# Fitting a nanobody to proteasome assembly chaperone 3

A tyrosine sits on one of the helices of proteasome assembly chaperone 3 from Candidatus Bathyarchaeota, offering both an aromatic face to pack against and a hydroxyl for hydrogen bonding. Greasy and charged side chains surround it, and this mixed surface was the target for a series of nanobody variants. Every structure and binding verdict here was computed, and none has been checked by experiment.

Target sequence: MAFPKTTSKFIRENGKTFTVYLVEFENAIFSFFFEGESRKIGTMAVATPRTSTSPSSSSLMLGYKNANITRLLSEYLASKFQKIAVSSVFIYLEDDIHTNQILLKLAKSIEIPLT

Starting nanobody: QWQLVESGGGLVQAGGSLRLSCTASGFPVDLVLIGWYRQTAGNEREWVALIFGSFITMYADSVKGRFTISRDNAKNTVYLQMNSLKPEDTAVYYCTADDGRSSSILADYWGQGTPVTVSS

Computed backbone of the complex, before any changes:
Amino acid sequence: MAFPKTTSKFIRENGKTFTVYLVEFENAIFSFFFEGESRKIGTMAVATPRTSTSPSSSSLMLGYKNANITRLLSEYLASKFQKIAVSSVFIYLEDDIHTNQILLKLAKSIEIPLT
Amino acid sequence: QWQLVESGGGLVQAGGSLRLSCTASGFPVDLVLIGWYRQTAGNEREWVALIFGSFITMYADSVKGRFTISRDNAKNTVYLQMNSLKPEDTAVYYCTADDGRSSSILADYWGQGTPVTVSS
Repeated sequence: MAFPKTTSKFIRENGKTFTVYLVEFENAIFSFFFEGESRKIGTMAVATPRTSTSPSSSSLMLGYKNANITRLLSEYLASKFQKIAVSSVFIYLEDDIHTNQILLKLAKSIEIPLT
Repeated sequence: QWQLVESGGGLVQAGGSLRLSCTASGFPVDLVLIGWYRQTAGNEREWVALIFGSFITMYADSVKGRFTISRDNAKNTVYLQMNSLKPEDTAVYYCTADDGRSSSILADYWGQGTPVTVSS
């Protein structure tokens, strides 16, 4: 089995950098969202994709800070890749809509397939 | 053919309420990320609200506490309840859908828009 494919993207906004690092396995993806230069694990969630017979669903695995955006990004990426998705979100502000919009833009910027 | 049709816009006095509706055809609203954007004259479109998956909702700071997004899967319709309206809410409101497969920053599908005017 070869190494999993990876990608990263970033957005620079008002002197801050927001980064996503994504690892794709055959049956799952893992994504990590960071604010700034720190590389810490934040709130984590796991999600299943939306299918023709089942809605997407998600659960928190760790933490409660920014739970809604963490669950949203997990469900979004799960449906985008049609795989189980795990996401970690490390950001300093709690429930900041501007930051959440940036994180969603990062998730949308991931191109399929990974190279 | 996938379409989004907005309704419910109009003229209302400041402090009033309106409910916008967005009915989808060609796809179920619970399979995609549904949102609302708005555009004031001469400005870029700004995100307002979204609903996704297991009823996860998010709002822009400017509307938080005043606007509520909801979804009725049986009617294939998303609503934006706008309360305590301010003149600054005057805009054309667009319903949007994003199926999560596009690499585009913009939403994949857009309605025609429904104008809302809030008078002082």

Residues are numbered sequentially along each chain, without an antibody numbering scheme. The nanobody's binding loops are CDR1, CDR2 and CDR3. A script chose the substitutions, always in the nanobody, and each variant was compared with the parent sequence, meaning the best design up to that point.

## 1. Phe52→Met

Judged against the parent sequence, the Phe52→Met variant's predicted hold on the target was neither firmer nor looser. The CDR2 phenylalanine lay against target Glu75 and Tyr76, and methionine reached the same residues, while binder Asp98 picked up packing and a hydrogen bond with that tyrosine. A long, flexible hydrophobic side chain could apparently stand in for the ring. With nothing gained overall, Phe52 stayed.

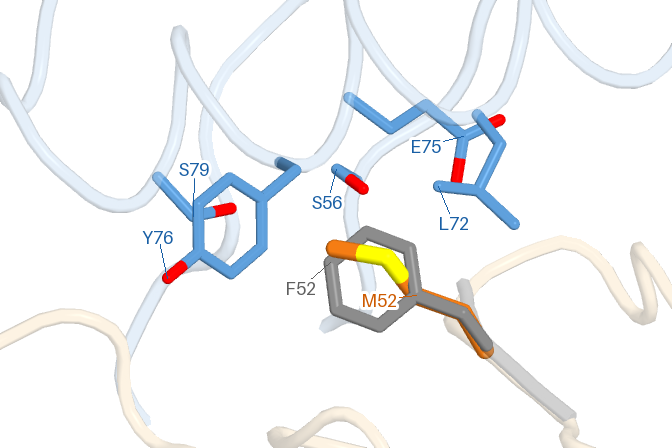
Phe52→Met near target Leu72, Glu75 and Tyr76, with the old side chain in gray, the new one in orange and target residues in blue. Dashes in these pictures mark polar contacts in a single prediction; only those that persist from model to model count as bonds in the text.

## 2. Leu33→Tyr and Asp98→Tyr

Bottom line on Leu33→Tyr with Asp98→Tyr: poorer predicted binding. Leu33 in CDR1 had rested on target Leu104, and Asp98 in CDR3 had formed a salt bridge with target Lys108. The variant could not be placed reliably on the target. Losing the charge pair or crowding in two large rings could each have been responsible.

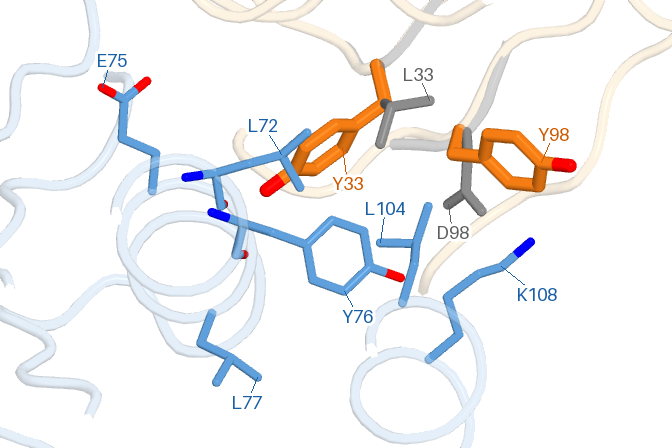
Leu33→Tyr and Asp98→Tyr laid onto the parent's pose, near target Tyr76, Leu104 and Lys108.

## 3. Asp30→Tyr and Asp98→Met

Here's my read on Asp30→Tyr with Asp98→Met: probably a loss in predicted affinity. Asp30 in CDR1 had paired with target Arg50, as binder Asp98 had with target Lys108. Neutral replacements cannot make salt bridges, which may explain why no convincing binding arrangement emerged, though the two substitutions need not have been equally costly.

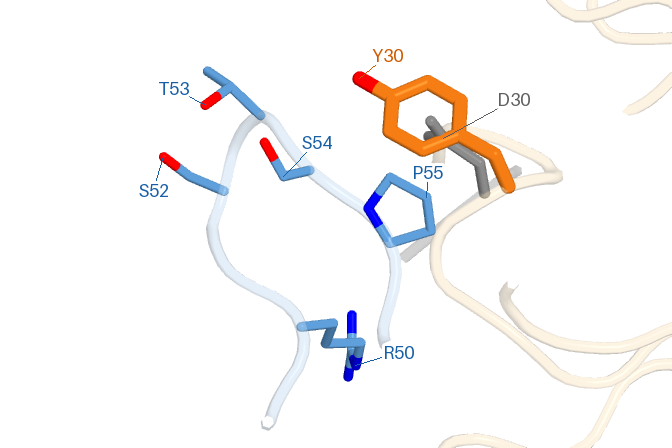
Asp30→Tyr beside target Arg50, Ser52, Ser54 and Pro55.

## 4. Asp30→Glu and Asp98→Lys

Against the parent sequence, the variant carrying Asp30→Glu and Asp98→Lys had a looser modelled hold. Its position on the target was uncertain. Glutamate preserved the negative charge that had faced target Arg50, whereas lysine put a positive charge where the partner of target Lys108 had been. Repulsion is the likelier explanation, but the longer acid may also have fitted poorly.

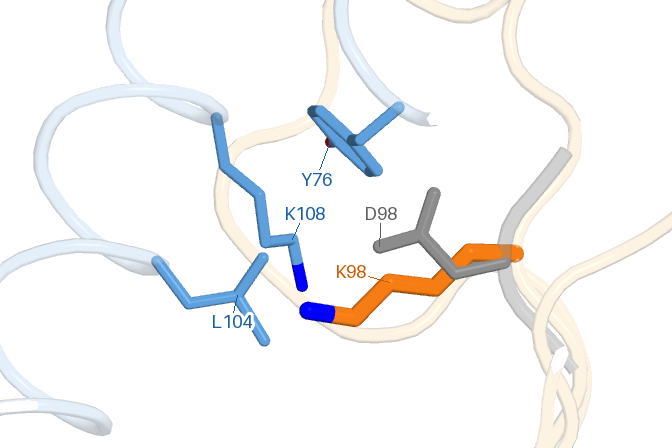
Asp98→Lys laid onto the parent's pose, with target Tyr76, Leu104 and Lys108.

## 5. Ser102→Trp

The bottom line on Ser102→Trp was poorer computed binding. This CDR3 serine had only grazed target Lys108, and the tryptophan variant gave no dependable complex. The contacts do not explain the loss, although so large a ring might have disturbed the loop's shape.

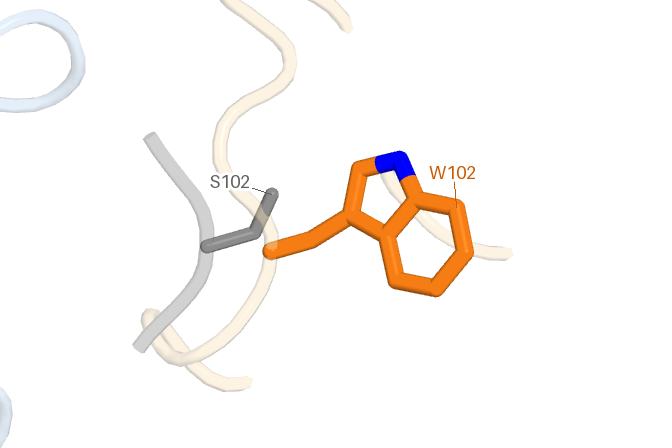
Ser102→Trp, with no target residue close enough to be drawn.

## 6. Asp30→Ser and Gly100→Phe

My read on Asp30→Ser with Gly100→Phe: probably a large gain in predicted affinity. Gly100 in CDR3 had hardly reached target Tyr76 and Lys80, but phenylalanine settled against both, along with target Arg50 and Ser79. A ring suits such a spot because it can lie against tyrosine and the carbon stems of arginine and lysine.

Binder Ser30 gave up the salt bridge to target Arg50 and merely brushed target Pro55. Meanwhile, binder Leu31 gained packing on target Ser52 and Ser54, and the backbone of binder Thr57 hydrogen-bonded to target Asn68. This variant alone could not divide the credit, and both substitutions were carried forward.

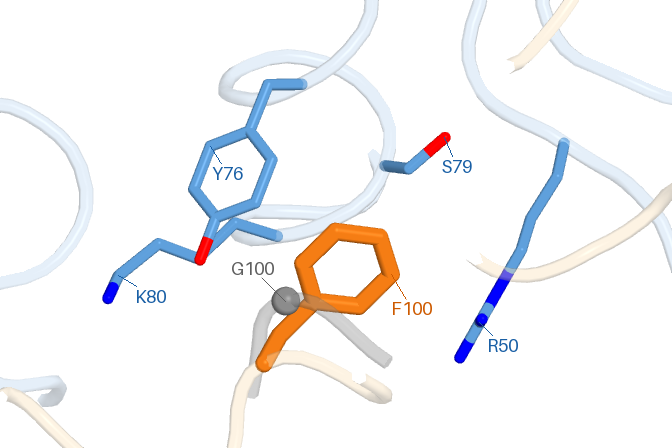
Gly100→Phe among target Arg50, Tyr76, Ser79 and Lys80.

## 7. Phe52→Ile and Ala107→Pro

Judged against the new parent sequence, the variant with Phe52→Ile and Ala107→Pro had a far looser predicted hold. Binder Phe52 had spanned target Leu72, Glu75 and Tyr76, while Ala107 in CDR3 had made no consistent contact. No trustworthy placement was found for the variant. Isoleucine may have lacked the ring's reach, and proline may have constrained the loop.

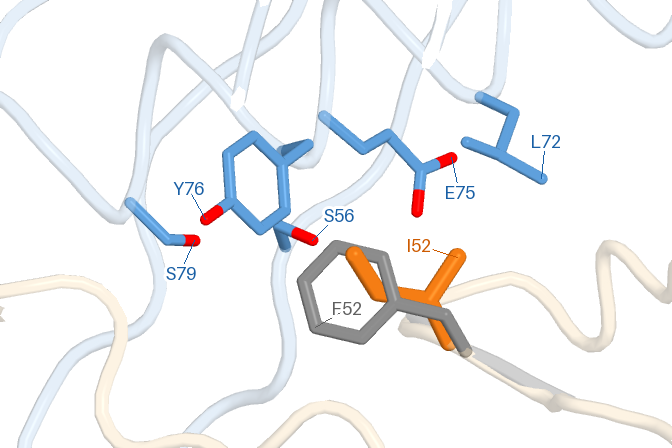
Phe52→Ile facing target Leu72, Glu75 and Tyr76.

## 8. Phe52→Ile

Bottom line on Phe52→Ile alone: much poorer predicted binding. Again the nanobody had no well-defined position, so the proline had not been needed for a large loss. In this parent, a short side chain that branches near the backbone seemed unable to replace the ring's packing across target Leu72, Glu75 and Tyr76.

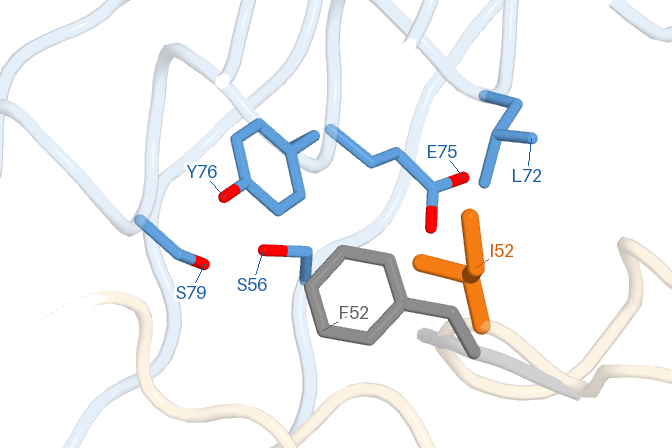
Phe52→Ile laid onto the parent's pose, near target Leu72, Glu75, Tyr76 and Ser79.

## 9. Ile56→Glu and Tyr59→Phe

I read Ile56→Glu with Tyr59→Phe as probably a large loss in computed affinity. Ile56 in CDR2 had nestled against target Arg71, Leu72 and Glu75. Glutamate formed a salt bridge with the arginine, but left the leucine and brought its charge close to target Glu75. Binder Ser54 lost its hydrogen bonds to that acid while gaining one to the backbone of target Ser56, and binder Leu31 stopped packing against target Arg50.

Binder position 59 lost only a faint touch on target Ile97. Repulsion and lost packing plausibly outweighed the new salt bridge.

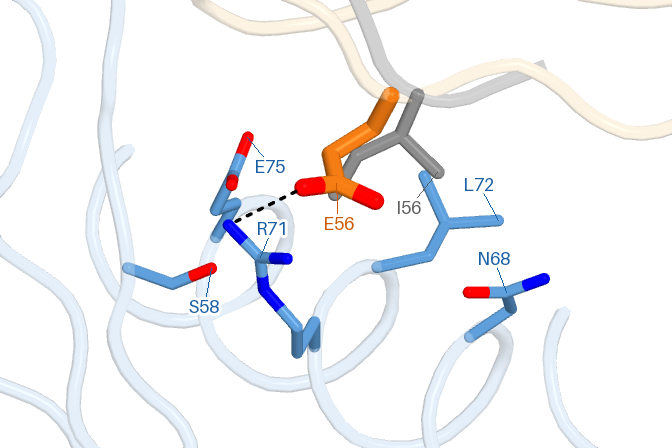
Ile56→Glu beside target Arg71, Leu72 and Glu75.

## 10. Val32→Tyr and Met58→Tyr

Compared with the parent sequence, the variant with Val32→Tyr and Met58→Tyr was modelled to hold far more loosely. In CDR1, Tyr32 leaned on target Arg50, which valine had scarcely reached, but binder Leu31 lost its own packing there. In CDR2, Met58 had lain against target Ile97 and Asn100. Tyrosine traded the isoleucine for target Asn68 and hydrogen-bonded to target Asn100.

The backbone bond from binder Thr57 to target Asn68 disappeared, and one from binder Leu106 to target Lys108 appeared. The rings may have made their contacts by displacing better ones.

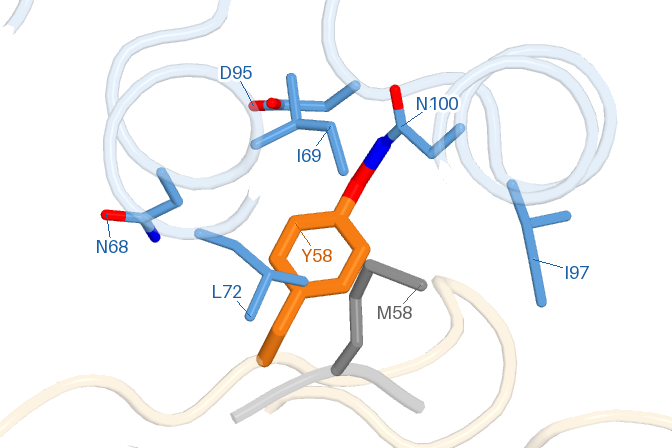
Met58→Tyr with target Asn68, Leu72, Ile97 and Asn100.

## 11. Met58→Leu and Ile105→Arg

Bottom line on Met58→Leu with Ile105→Arg: much poorer modelled binding. Binder Leu58 touched target Leu72 in place of Ile97 and Asn100. In CDR3, Arg105 kept the backbone hydrogen bond to target Lys108 but lost isoleucine's packing against target Lys105. Leucine may have been too short, and arginine is an awkward neighbor for lysines, so either could have contributed.

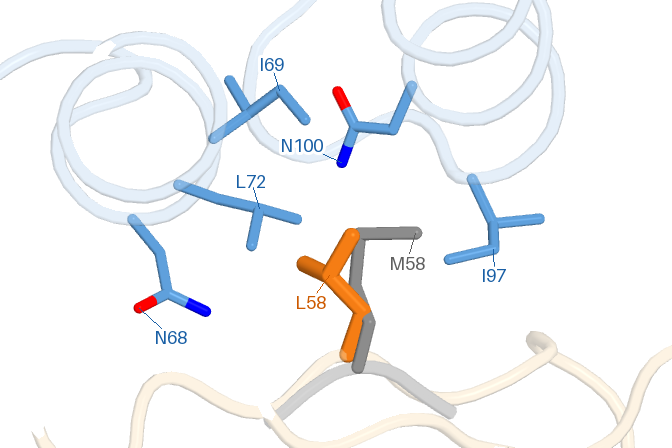
Met58→Leu near target Leu72, Ile97 and Asn100.

## 12. Phe52→Ile and Ile56→Ser

Here's my read on Phe52→Ile with Ile56→Ser: probably a steep loss in predicted affinity. Binder Ile52 retained only target Tyr76 from the ring's contacts. Binder Ser56 still touched target Leu72 and hydrogen-bonded to target Glu75, but no longer reached target Arg71. Binder Ser54 lost its bonds to Glu75, and binder Leu31 its packing on target Arg50. Shrinking both CDR2 side chains probably left the helix too thinly covered.

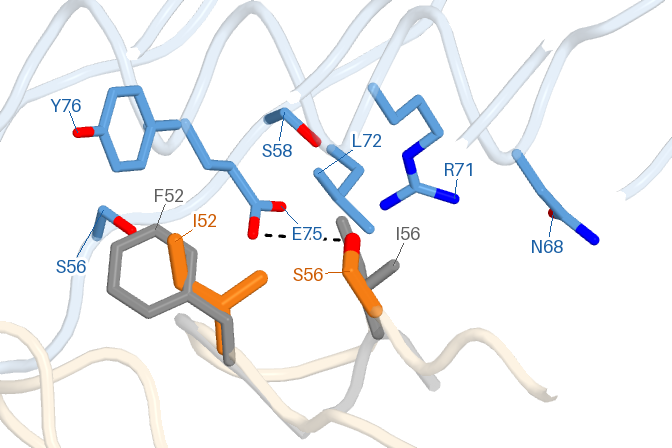
Phe52→Ile and Ile56→Ser along target Arg71, Leu72, Glu75 and Tyr76.

## 13. Phe55→Gly

Judged against the parent sequence, the Phe55→Gly variant's predicted hold was firmer. Neither residue at this CDR2 position made a lasting contact with the target, so the contacts offer no explanation. Glycine tolerates backbone angles that other residues find strained, and may have eased the loop's turn. Gly55 joined Ser30 and Phe100 in the parent sequence.

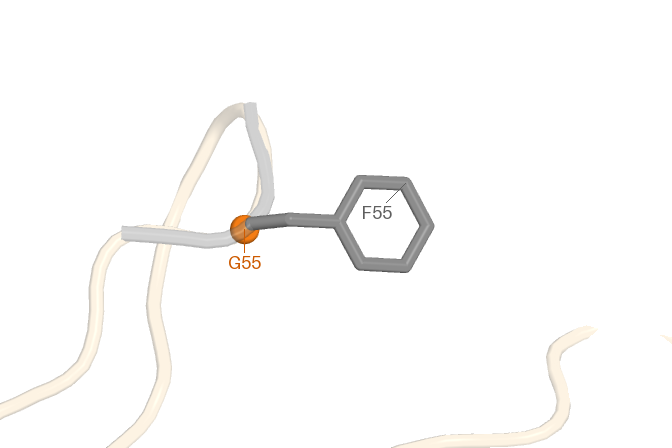
Phe55→Gly, with no target residue near enough to appear.

## 14. Ser30→Asp

The bottom line on Ser30→Asp was poorer predicted binding. Restoring the original CDR1 aspartate did not restore its salt bridge to target Arg50. Like serine, it only skimmed target Pro55, and binder Ile105 even gained a backbone hydrogen bond to target Lys108. These contacts leave the loss unexplained, though an unpaired charge at the interface might carry a cost. Ser30 stayed.

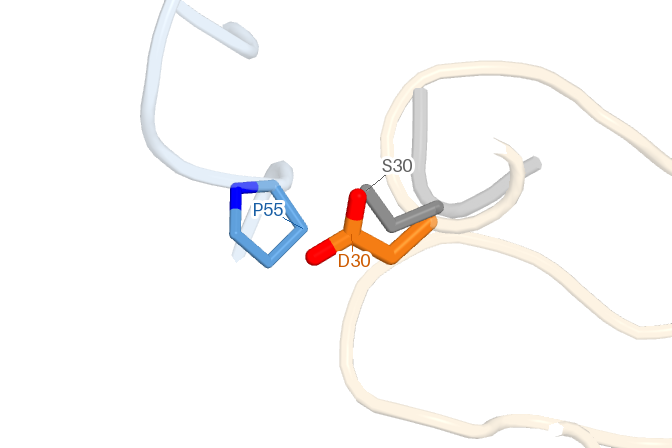
Ser30→Asp next to target Pro55.

## 15. Met58→Tyr

My read on Met58→Tyr by itself: probably a large loss in modelled affinity. Methionine had fitted among target Leu72, Ile97 and Asn100. Tyrosine added a hydrogen bond to the asparagine but lost the leucine. As in variant 10, binder Thr57 lost its bond to target Asn68, and binder Leu31 its packing on target Arg50. The repetition suggests that a rigid ring here shifted the nanobody enough to disturb other parts of the interface.

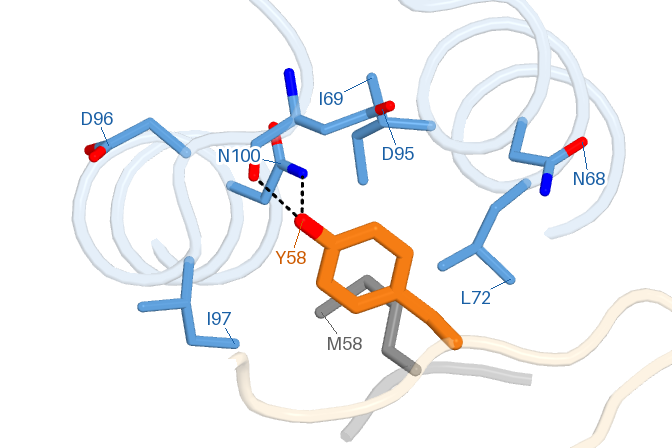
Met58→Tyr among target Asn68, Ile69, Leu72, Ile97 and Asn100.

## 16. Phe52→His

Set against the parent sequence, the Phe52→His variant had a looser computed hold. Histidine stayed against target Leu72 and Glu75 and hydrogen-bonded to the latter, but lost contact with target Tyr76. The smaller, more polar ring's new bond apparently did not make up for leaving the tyrosine.

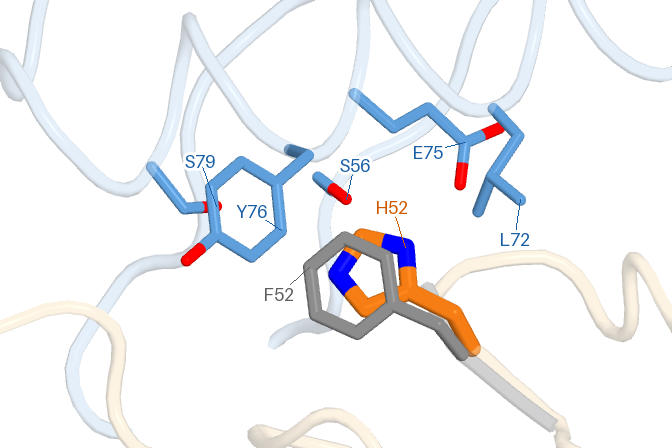
Phe52→His beside target Leu72, Glu75 and Tyr76.

## 17. Leu31→Val and Leu33→Arg

Bottom line on Leu31→Val with Leu33→Arg: far poorer predicted binding. Binder Leu31 had lain along the target loop at Arg50, Ser52, Ser54 and Pro55, with its backbone bonded to the arginine. Binder Leu33 by now rested on target Tyr76. The variant yielded no credible complex. Valine may have fallen short of the loop, while arginine brought a positive charge toward a lysine-rich surface.

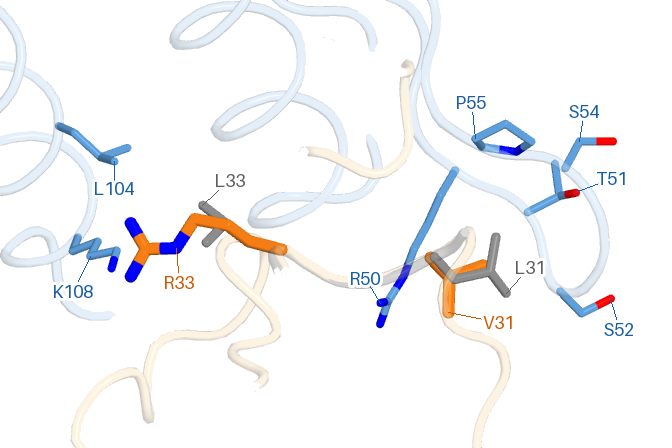
Leu31→Val and Leu33→Arg laid onto the parent's pose, with target Arg50, Pro55, Leu104 and Lys108.

## 18. Leu31→Gln and Ile56→Lys

I read Leu31→Gln with Ile56→Lys as probably a large drop in expected affinity. The variant's placement was too uncertain to show new contacts. Both substitutions made a hydrophobic packing residue polar, one at the target's Arg50 loop and the other beside target Arg71, where lysine could also have been repelled. Their effects could not be separated.

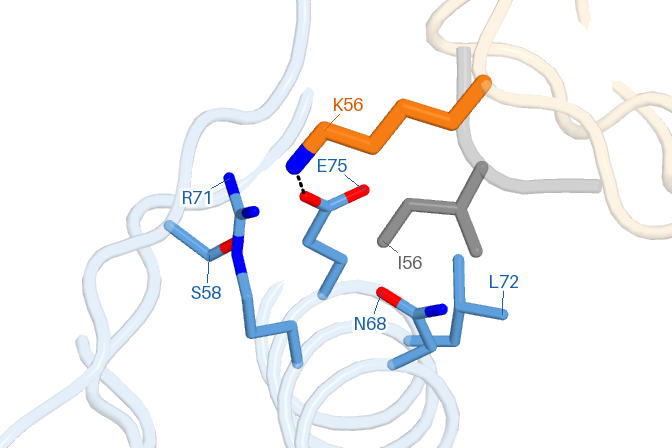
Ile56→Lys near target Asn68, Arg71, Leu72 and Glu75.

## 19. Phe52→Ile and Phe100→Gln

Judged against the parent sequence, the variant with Phe52→Ile and Phe100→Gln had a firmer predicted hold. Binder Ile52 kept target Tyr76 while releasing Leu72 and Glu75. Binder Gln100 gave up the ring's packing on target Arg50, Ser79 and Lys80, but stayed against Tyr76 and hydrogen-bonded to its backbone.

Nearby, the backbones of binder Asp99 and Ser102 gained hydrogen bonds to target Arg50 and Lys80, respectively. Binder Ser54 came to rest on target Ser57, while binder Leu50 left target Leu72.

Isoleucine at position 52 had been very costly in variant 8, when the binder had phenylalanines at 55 and 100. Gln100, Gly55 or both may have let the loops settle in a way that accommodated it. Both new substitutions were kept.

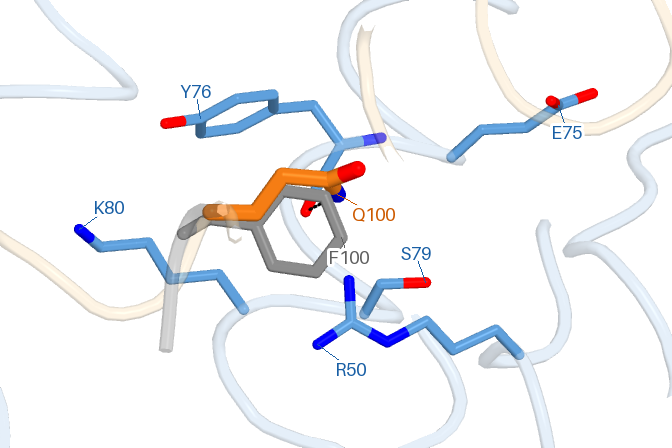
Phe100→Gln with target Arg50, Tyr76, Ser79 and Lys80.

## What this target wants from a binder

Variant 19 was the best design overall, with a confidently modelled interface and far better predicted binding than the start. Its net substitutions were Asp30→Ser, Phe52→Ile, Phe55→Gly and Gly100→Gln.

Final nanobody: QWQLVESGGGLVQAGGSLRLSCTASGFPVSLVLIGWYRQTAGNEREWVALIIGSGITMYADSVKGRFTISRDNAKNTVYLQMNSLKPEDTAVYYCTADDQRSSSILADYWGQGTPVTVSS

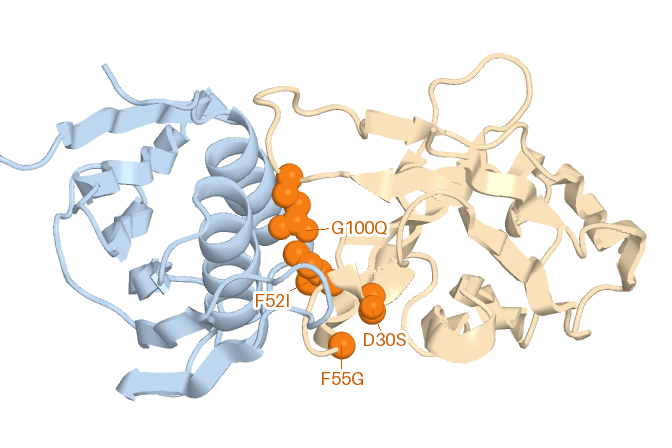
The whole final complex, with the target in pale blue, the binder in pale orange and the side chains that differ from the start as orange spheres.

The predictions favored surrounding target Tyr76 from all three loops, using leucine at binder position 33, a hydrophobic side chain at 52, and a residue at 100 long enough to reach the helix. The choice at 52 depended on context. Methionine matched phenylalanine in the starting design, whereas isoleucine did well only alongside Gly55 and Gln100.

Around that center, the favored designs kept binder Leu31 against the target's Arg50 loop, Ile56 across target Arg71, Leu72 and Glu75, and a flexible Met58 near target Ile97. Polar support came from binder Ser54 and Thr57, and in the final design from the acids Asp98 and Asp99, paired with target Lys108 and Arg50. Binder positions 31, 33, 56 and 98 were changed only in combination, so their individual importance is less certain.

Positions with little direct contact mattered too, as the predictions preferred serine to aspartate at binder position 30, glycine to phenylalanine at 55, and serine to tryptophan at 102. They argued against tyrosine at 58, histidine at 52, and charges placed beside like charges. On this surface, a new hydrogen bond or salt bridge often failed to improve predicted binding when it came at the expense of existing packing.